Engineer: The surface this nanobody covers combines a hydrophobic strand patch, a helix bearing an acidic side chain, and neighbouring loops. The target is a thioredoxin-dependent peroxiredoxin from Ignavibacteria.

Target sequence: MLRIDSPAPDFELQLHNGLRFRLSDQTGQKYVILYFYPRDFTWGCTKEGCLFADHILEIESLDAVLIGINNESVEQHRKFAEKYRFPFALASDPHLEVCHNYRASWLGGKAIRRVTYIIDKNRMIKGIAHHELLIDRHWKHVKRVLVRLREDEALRTYNRKAWNL

Starting nanobody: QVQLVESGGGLVQPGGSLRLSCAASGFTVGQYDMYWVRQAPGKGPEWLSHMLAFNAYPKYTDSVKGRFTISRDNAKNTLYLQMNSLKPDDTAVYYCVASRSSSGKNLYWGQGTQVTVSS

Predicted structure:
Amino acid sequence: MLRIDSPAPDFELQLHNGLRFRLSDQTGQKYVILYFYPRDFTWGCTKEGCLFADHILEIESLDAVLIGINNESVEQHRKFAEKYRFPFALASDPHLEVCHNYRASWLGGKAIRRVTYIIDKNRMIKGIAHHELLIDRHWKHVKRVLVRLREDEALRTYNRKAWNL
Amino acid sequence: QVQLVESGGGLVQPGGSLRLSCAASGFTVGQYDMYWVRQAPGKGPEWLSHMLAFNAYPKYTDSVKGRFTISRDNAKNTLYLQMNSLKPDDTAVYYCVASRSSSGKNLYWGQGTQVTVSS
């Protein structure tokens, strides 16, 4: 695993929805939740994706974007997200370069660990959850870290204040 | 250069429908937080709906929930608002708004399109 309070490695990946995601584009803009998961359509990975989907409104309210990452193709990710109606994006890392740089690989770089990183608006790692079996702990840790980061941030979202939300 | 151009407004009878379009240039709509906002005569701006960056989950204010549908076409770089069951209270100028972050300081507004619901 990378360390808390270390810089999150930059990357750019293709998403299942035809967009590209670059981590450095989010600096100063949004918190980023990156969850690395082994494989689409497996029981554990489906459970994890559905868990995050159930909490998407909380993630949005905390000014965060959620991206899932493994080495499968954009088309495989599209089928997975469509079947389970995931509102968040899945990124394709076909050469395992991003997985490796986030130290989310094992078995000589051939397999992907189930790890979630929480990245602040300065592109610094502020939370890490590594649980291969206890899937619910990923969300619990993400919520705890984001709530703390939001409390530390002095400003509320300007857009909501401007519109009397 | 960021630009947003709304269209599709007009005069419609109560119970009618309109589809608003917001054509974007200079950025990709799927990578920005996208909002529909309206302003009725003599009132402040009212947030109606959004689709946030990288996220397909739409959100609505209570007064339009079930009647309005936001959608995004990344290939056409266009945001839409399908408005059904229109009421006189829906009369307003409708704006498309874009931002990189909900806490961002730079909002990009379209010119607005007038919607008038009257018998």
């Amino acid at each position: 695993m990378l360390r808390i309070d270390s810089p999150a490695p930059d990357f750019e990946l293709q998403l299942h929805n035809g967009l590209r995601f670059r981590l450095s584009d989010q600096t100063g803009q949004k918190y980023v939740i990156l969850y690395f998961y082994p494989r689409d359509f497996t029981w554990g990975c489906t459970k994890e994706g559905c868990l995050f989907a159930d909490h998407i409104l909380e993630i949005e309210s905390l000014d965060a974007v959620l991206i899932g990452i493994n080495n499968e193709s954009v088309e495989q990710h599209r089928k997975f997200a469509e079947k389970y109606r995931f509102p968040f994006a899945l990124a394709s890392d076909p050469h395992l370069e991003v997985c490796h740089n986030y130290r989310a690989s094992w078995l000589g770089g051939k397999a992907i660990r189930r790890v979630t990183y929480i990245i602040d608006k300065n592109r610094m790692i502020k939370g890490i959850a590594h649980h291969e079996l206890l899937i619910d702990r990923h969300w619990k840790h993400v919520k705890r870290v984001l709530v703390r980061l939001r409390e530390d941030e002095a400003l509320r979202t300007y857009n909501r204040k401007a519109w009397n939300l | 250069q960021v630009q947003l151009v709304e269209s599709g407004g007009g005069l419609v009878q109560p119970g009618g429908s309109l589809r608003l379009s917001c054509a974007a240039s200079g950025f990709t709509v799927g990578q920005y937080d996208m909002y529909w906002v309206r302003q009725a005569p003599g009132k402040g701006p009212e947030w109606l709906s959004h689709m946030l960056a990288f996220n397909a989950y739409p959100k609505y204010t209570d007064s339009v929930k079930g009647r309005f549908t936001i959608s995004r076409d990344n290939a056409k770089n266009t945001l839409y608002l399908q408005m059904n069951s229109l009421k006189p209270d829906d009369t307003a100028v409708y704006y498309c708004v874009a931002s990189r972050s909900s806490s961002g300081k730079n909002l990009y507004w379209g010119q607005g399109t007038q919607v008038t619901v009257s018998s």

How do they meet?

Analyst: All structures and binding outcomes here are computed predictions, with nothing measured in an assay. Numbering runs sequentially along each chain, not by an antibody scheme. In CDR2, the binder's F54 rests on target L15, L19, F21 and V65, and its Y57 on target L57. CDR1 reaches target R20 and K30, while CDR3 meets D25, Q29 and D63.

Engineer: What does A56S/S102Y do to the starting design?

Analyst: Predicted affinity is lower. Originally, binder A56 in CDR2 shares a backbone hydrogen bond with target P87, and S102 in CDR3 bonds to target D63. The candidate cannot be placed reliably, so its new contacts are unknown and neither change can be singled out.

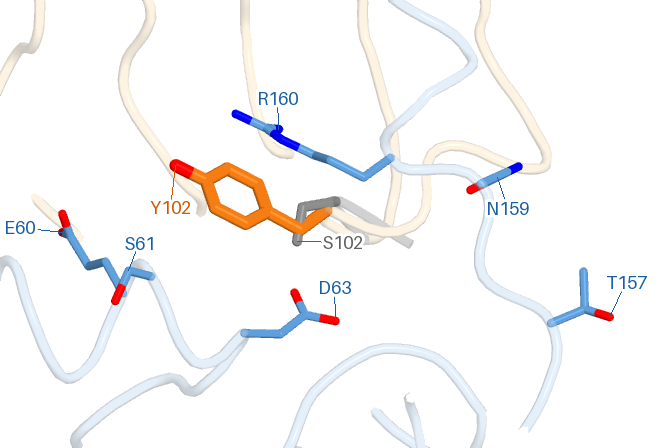
S102Y near target E60, S61 and D63, with the old side chain gray, the new one orange and target residues blue. Here and below, any dashes link polar atoms that lie close in one sampled model; the text goes by what most predictions agree on, which may be fewer bonds.

Engineer: And N55S/S102Y?

Analyst: It is expected to be a weaker binder. Both replaced residues hydrogen-bond to target acids, N55 in CDR2 to E60 and S102 to D63. Disturbing them together may be costly, but the candidate's position is too uncertain to tell.

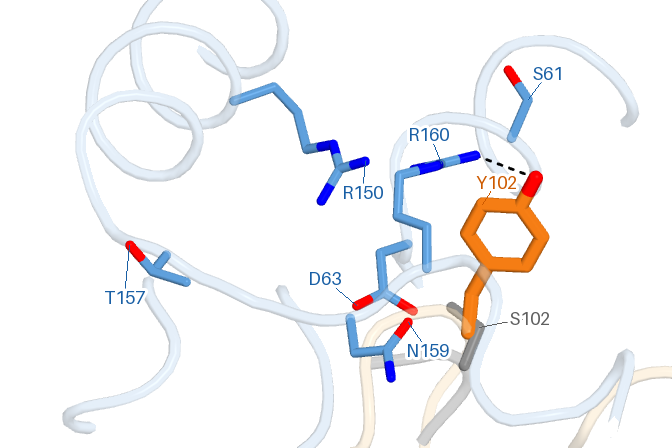
S102Y with target S61, D63 and R150.

Engineer: What about F54L/N55S?

Analyst: That is predicted to destabilize the complex. Leucine offers less surface than F54 to the target's hydrophobic patch, and serine has less reach than N55 toward target E60. Either could matter, though no dependable binding geometry emerges to check.

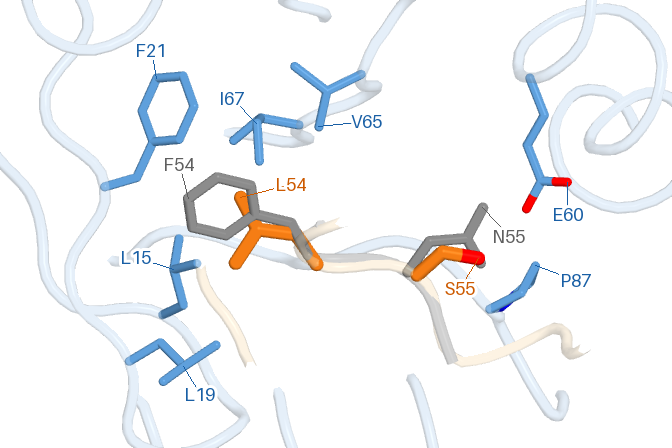
F54L/N55S laid onto the earlier pose, with target L15, L19, F21, E60 and V65.

Engineer: How does N55S/S101D fare?

Analyst: Its predicted affinity is lower. In CDR3, S101 touches target Q29 and hydrogen-bonds to that residue's backbone and to D63. Aspartate could repel D63, but this is an inference: the docking is uncertain, and the partner of target E60 changes too.

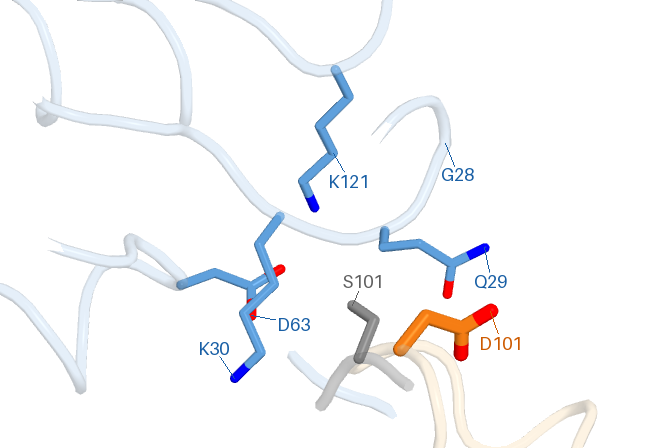
S101D with target Q29, K30 and D63.

Engineer: And G30V/A53M?

Analyst: A weaker binder is expected. Binder G30 in CDR1 only grazes target L19, and A53 in CDR2 lightly brushes target K30 and V65. Larger side chains may lack room, although no trustworthy pose shows this. The starting design remains the incumbent.

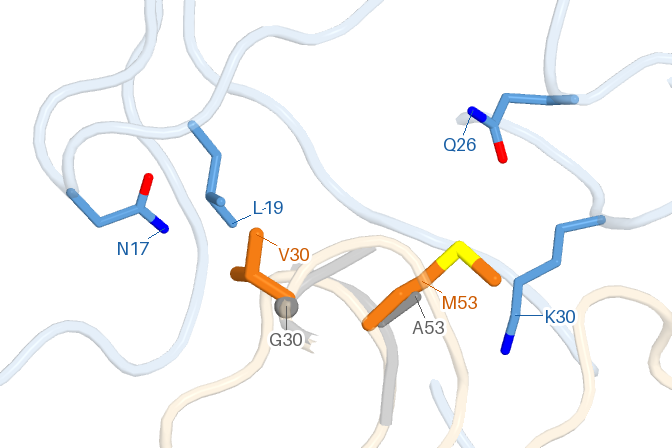
G30V/A53M laid onto the earlier pose, with target N17, L19, Q26 and K30.

Engineer: What happens with L52A/S102Y?

Analyst: This pair is predicted to stabilize the complex and becomes the incumbent. In CDR2, A52 keeps leucine's contact with target E60, while Y102 lies against target D63 in place of serine's hydrogen bond. Binder K59 gains a salt bridge to E60, and S101 loses its hold on target Q29. The smaller alanine may let lysine approach. Since S102Y also appears in weaker candidates, its value may depend on the accompanying change.

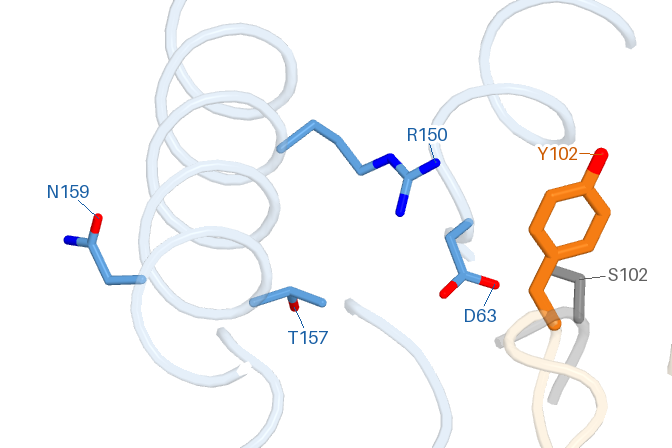
S102Y with target D63, R150 and T157.

Engineer: From there, K59E/Y102W?

Analyst: Predicted affinity is lower. Binder E59 in CDR2 still touches target L57, but the salt bridge to target E60 is gone. W102 stays against target D63 and adds a backbone hydrogen bond to it, while binder N55 gains contact with E60. Putting an acid beside E60 plausibly outweighs those gains.

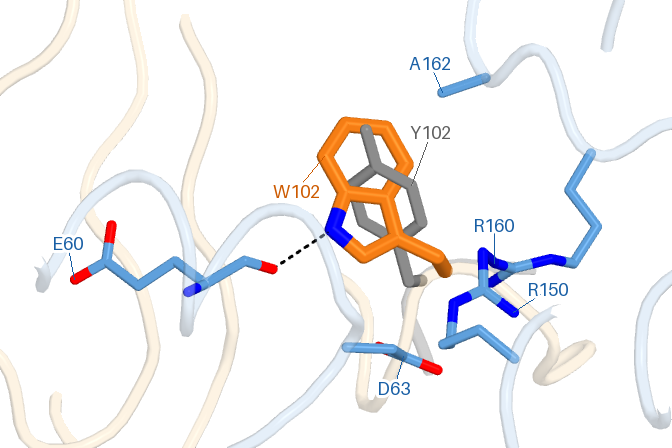
Y102W with target E60, D63 and R150.

Engineer: What about N55S/A56S?

Analyst: It is expected to be a stronger binder, and both changes carry forward. S55 keeps the hydrogen bond to target E60 and replaces asparagine's contact with target P87 by a bond to that proline's backbone. S56 retains its backbone pairing with P87 and adds a side-chain bond there. Small hydroxyl groups seem to suit the exposed backbone, though each serine also occurs in weaker candidates made from the start.

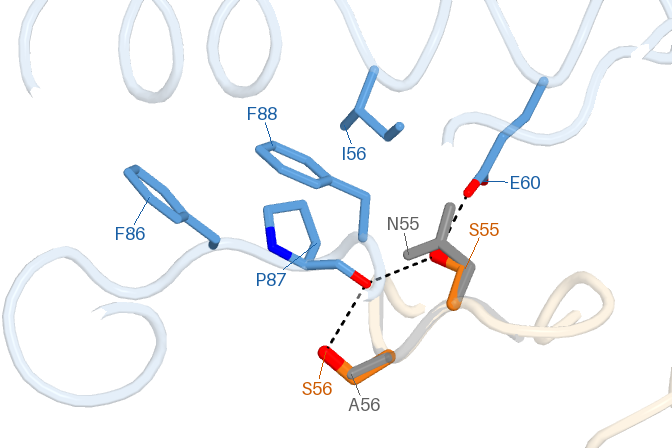
N55S/A56S with target I56, E60 and P87.

Engineer: And Y57L/R100N?

Analyst: Predicted affinity is much lower. In the incumbent, Y57 spans target I56, L57 and P87, and R100 in CDR3 lies along target Q29. Both replacements are shorter and might fall short of those partners, but the candidate finds no reliable placement.

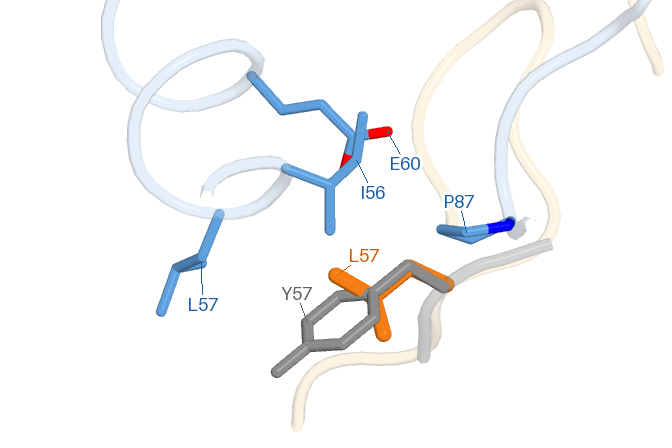
Y57L laid onto the earlier pose, with target I56, L57, E60 and P87.

Engineer: How about S103Y/L107P?

Analyst: These CDR3 changes are predicted to stabilize the complex, giving a new incumbent. S103 has no lasting target contact, whereas Y103 leans on target S61 and hydrogen-bonds to its backbone. Binder Y102 also spreads onto target E60 and S61, although S56 loses its side-chain bond to P87. Position 107 makes no persistent contact before or after. Wider coverage of the helix is a plausible cause, but proline may also help by shaping the loop.

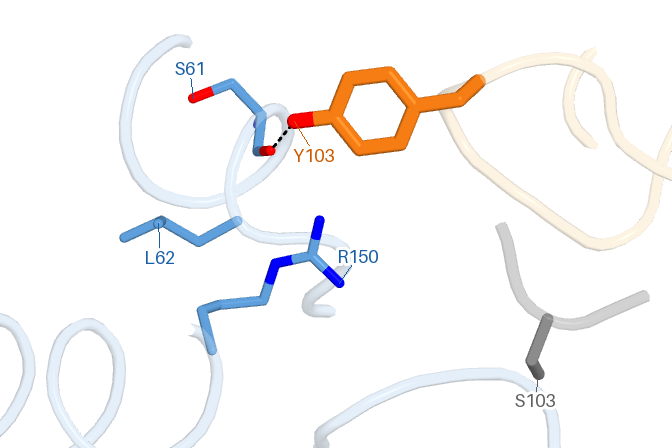
S103Y with target S61, L62 and R150, the old binder laid onto the new pose.

Engineer: What does Y57M/Y102F do?

Analyst: Predicted affinity is essentially unchanged, so the incumbent stays. M57 covers target I56, L57 and P87 as tyrosine does. F102 preserves the contacts with target E60, S61 and D63, including the backbone bond to D63. Neither tyrosine hydroxyl appears essential.

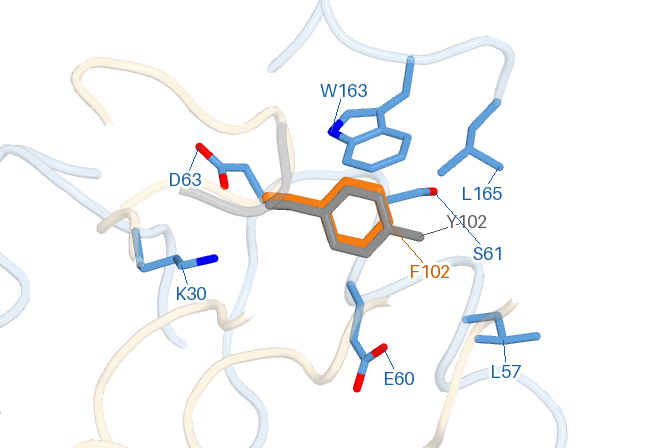
Y102F with target E60, S61 and D63.

Engineer: And Y57R/R100W?

Analyst: It is expected to be a far weaker binder. Arginine brings charge to the position facing nonpolar target I56, L57 and P87. Tryptophan replaces R100, which bonds to target D25's backbone and touches Q29. Either could hurt, but the binding arrangement is unresolved.

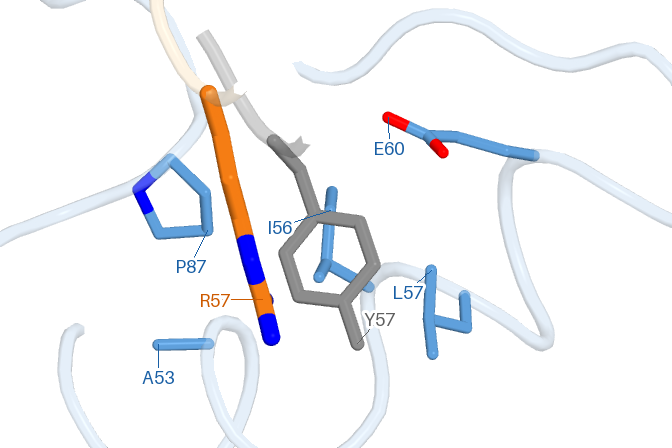
Y57R with target I56, L57, E60 and P87.

Engineer: What about S55N/Y57I?

Analyst: That is predicted to destabilize the complex greatly. N55 still bonds to target E60 and rests against it and I56, but loses serine's bond to the target P87 backbone. Binder I57 keeps target L57 and P87 yet misses I56. Both losses may contribute, since a short, branched side chain has less reach than tyrosine or methionine.

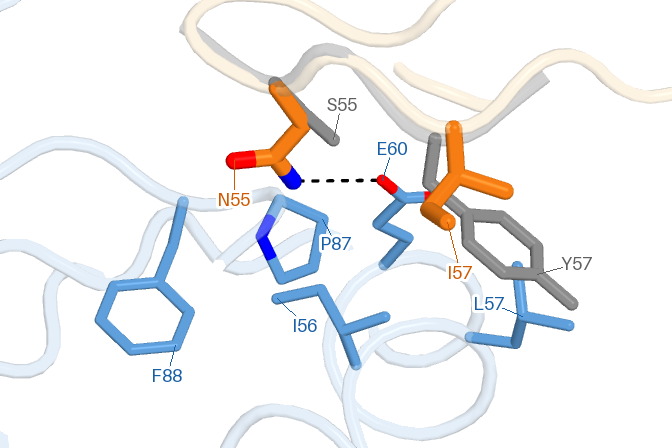
S55N/Y57I with target I56, L57, E60 and P87.

Engineer: How does Y57D/Y102R fare?

Analyst: Its predicted affinity is far lower. Aspartate puts a short acid where Y57 covers the target's nonpolar spot near E60. Arginine might suit target E60 and D63, but it removes the ring lying across them and S61. Without a credible pose, these remain possibilities.

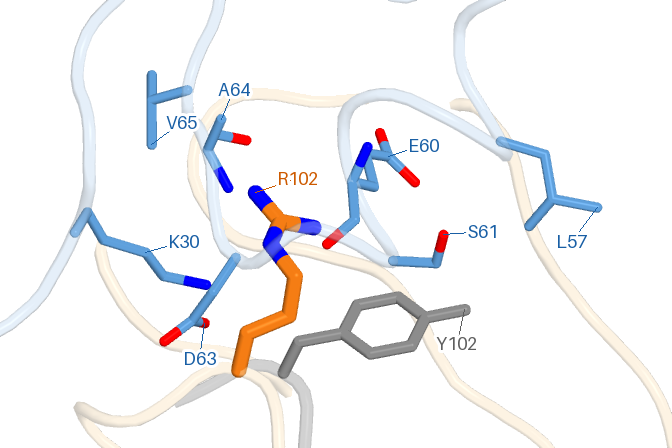
Y102R laid onto the earlier pose, with target E60, S61 and D63.

Engineer: And Y57W/S101R?

Analyst: A weaker binder is expected. W57 touches target I56 and P87 but loses L57. Where S101 merely skims target K30 and D63, R101 forms a salt bridge with D63, touches Q29 and bonds to its backbone. However, it also sits near the positively charged target K121 and R150. That repulsion, the lost hydrophobic contact, or both may cancel the gains.

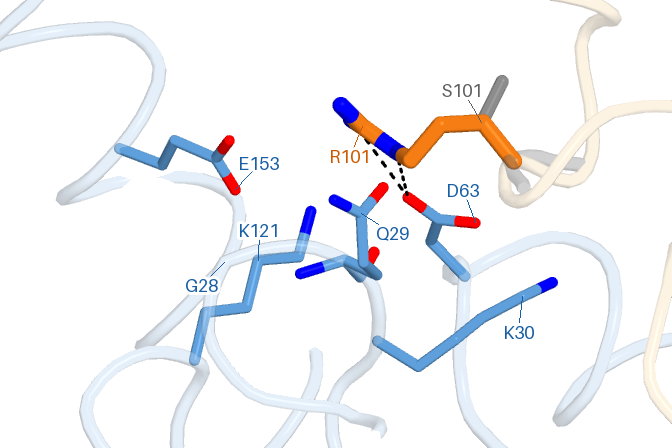
S101R with target Q29, K30, D63 and K121.

Engineer: Which design is best overall?

Analyst: The one carrying L52A/N55S/A56S/S102Y/S103Y/L107P. It is expected to be a much stronger binder than the start, and its interface is modelled with confidence.

Final sequence: QVQLVESGGGLVQPGGSLRLSCAASGFTVGQYDMYWVRQAPGKGPEWLSHMAAFSSYPKYTDSVKGRFTISRDNAKNTLYLQMNSLKPDDTAVYYCVASRSYYGKNPYWGQGTQVTVSS

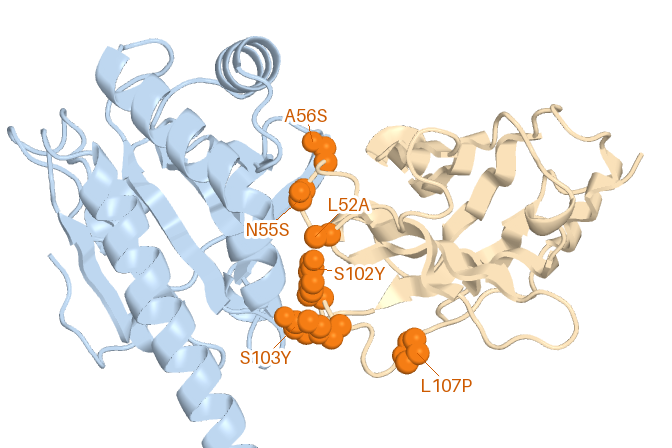
The whole final complex, target pale blue and binder pale orange, with side chains that differ from the start as orange spheres.

Engineer: So what does this target want from a binder?

Analyst: The predictions favor hydrophobic cover bordered by well-matched polar groups. Binder F54 covers target L15, F21 and V65, and position 57 suits a tyrosine or methionine that spans target I56, L57 and P87 together. Around target E60 and P87, they favor a small residue at 52, serines at 55 and 56, and lysine at 59. In CDR3, tyrosine or phenylalanine at 102 and tyrosine at 103 cover the region around target S61, with P107 carried alongside. The best design also keeps binder Q31 on target R20's backbone, D33 paired with K30, framework N74 against N17 and L19, and R100 on D25 and Q29.

The predictions argue against an acid at binder 59, charge at 57 or 101, incomplete coverage from 57, shrinking F54, replacing R100, and enlarging G30 and A53 together. Every candidate combines changes, so these preferences are inferred from pairs and may depend on the surrounding sequence.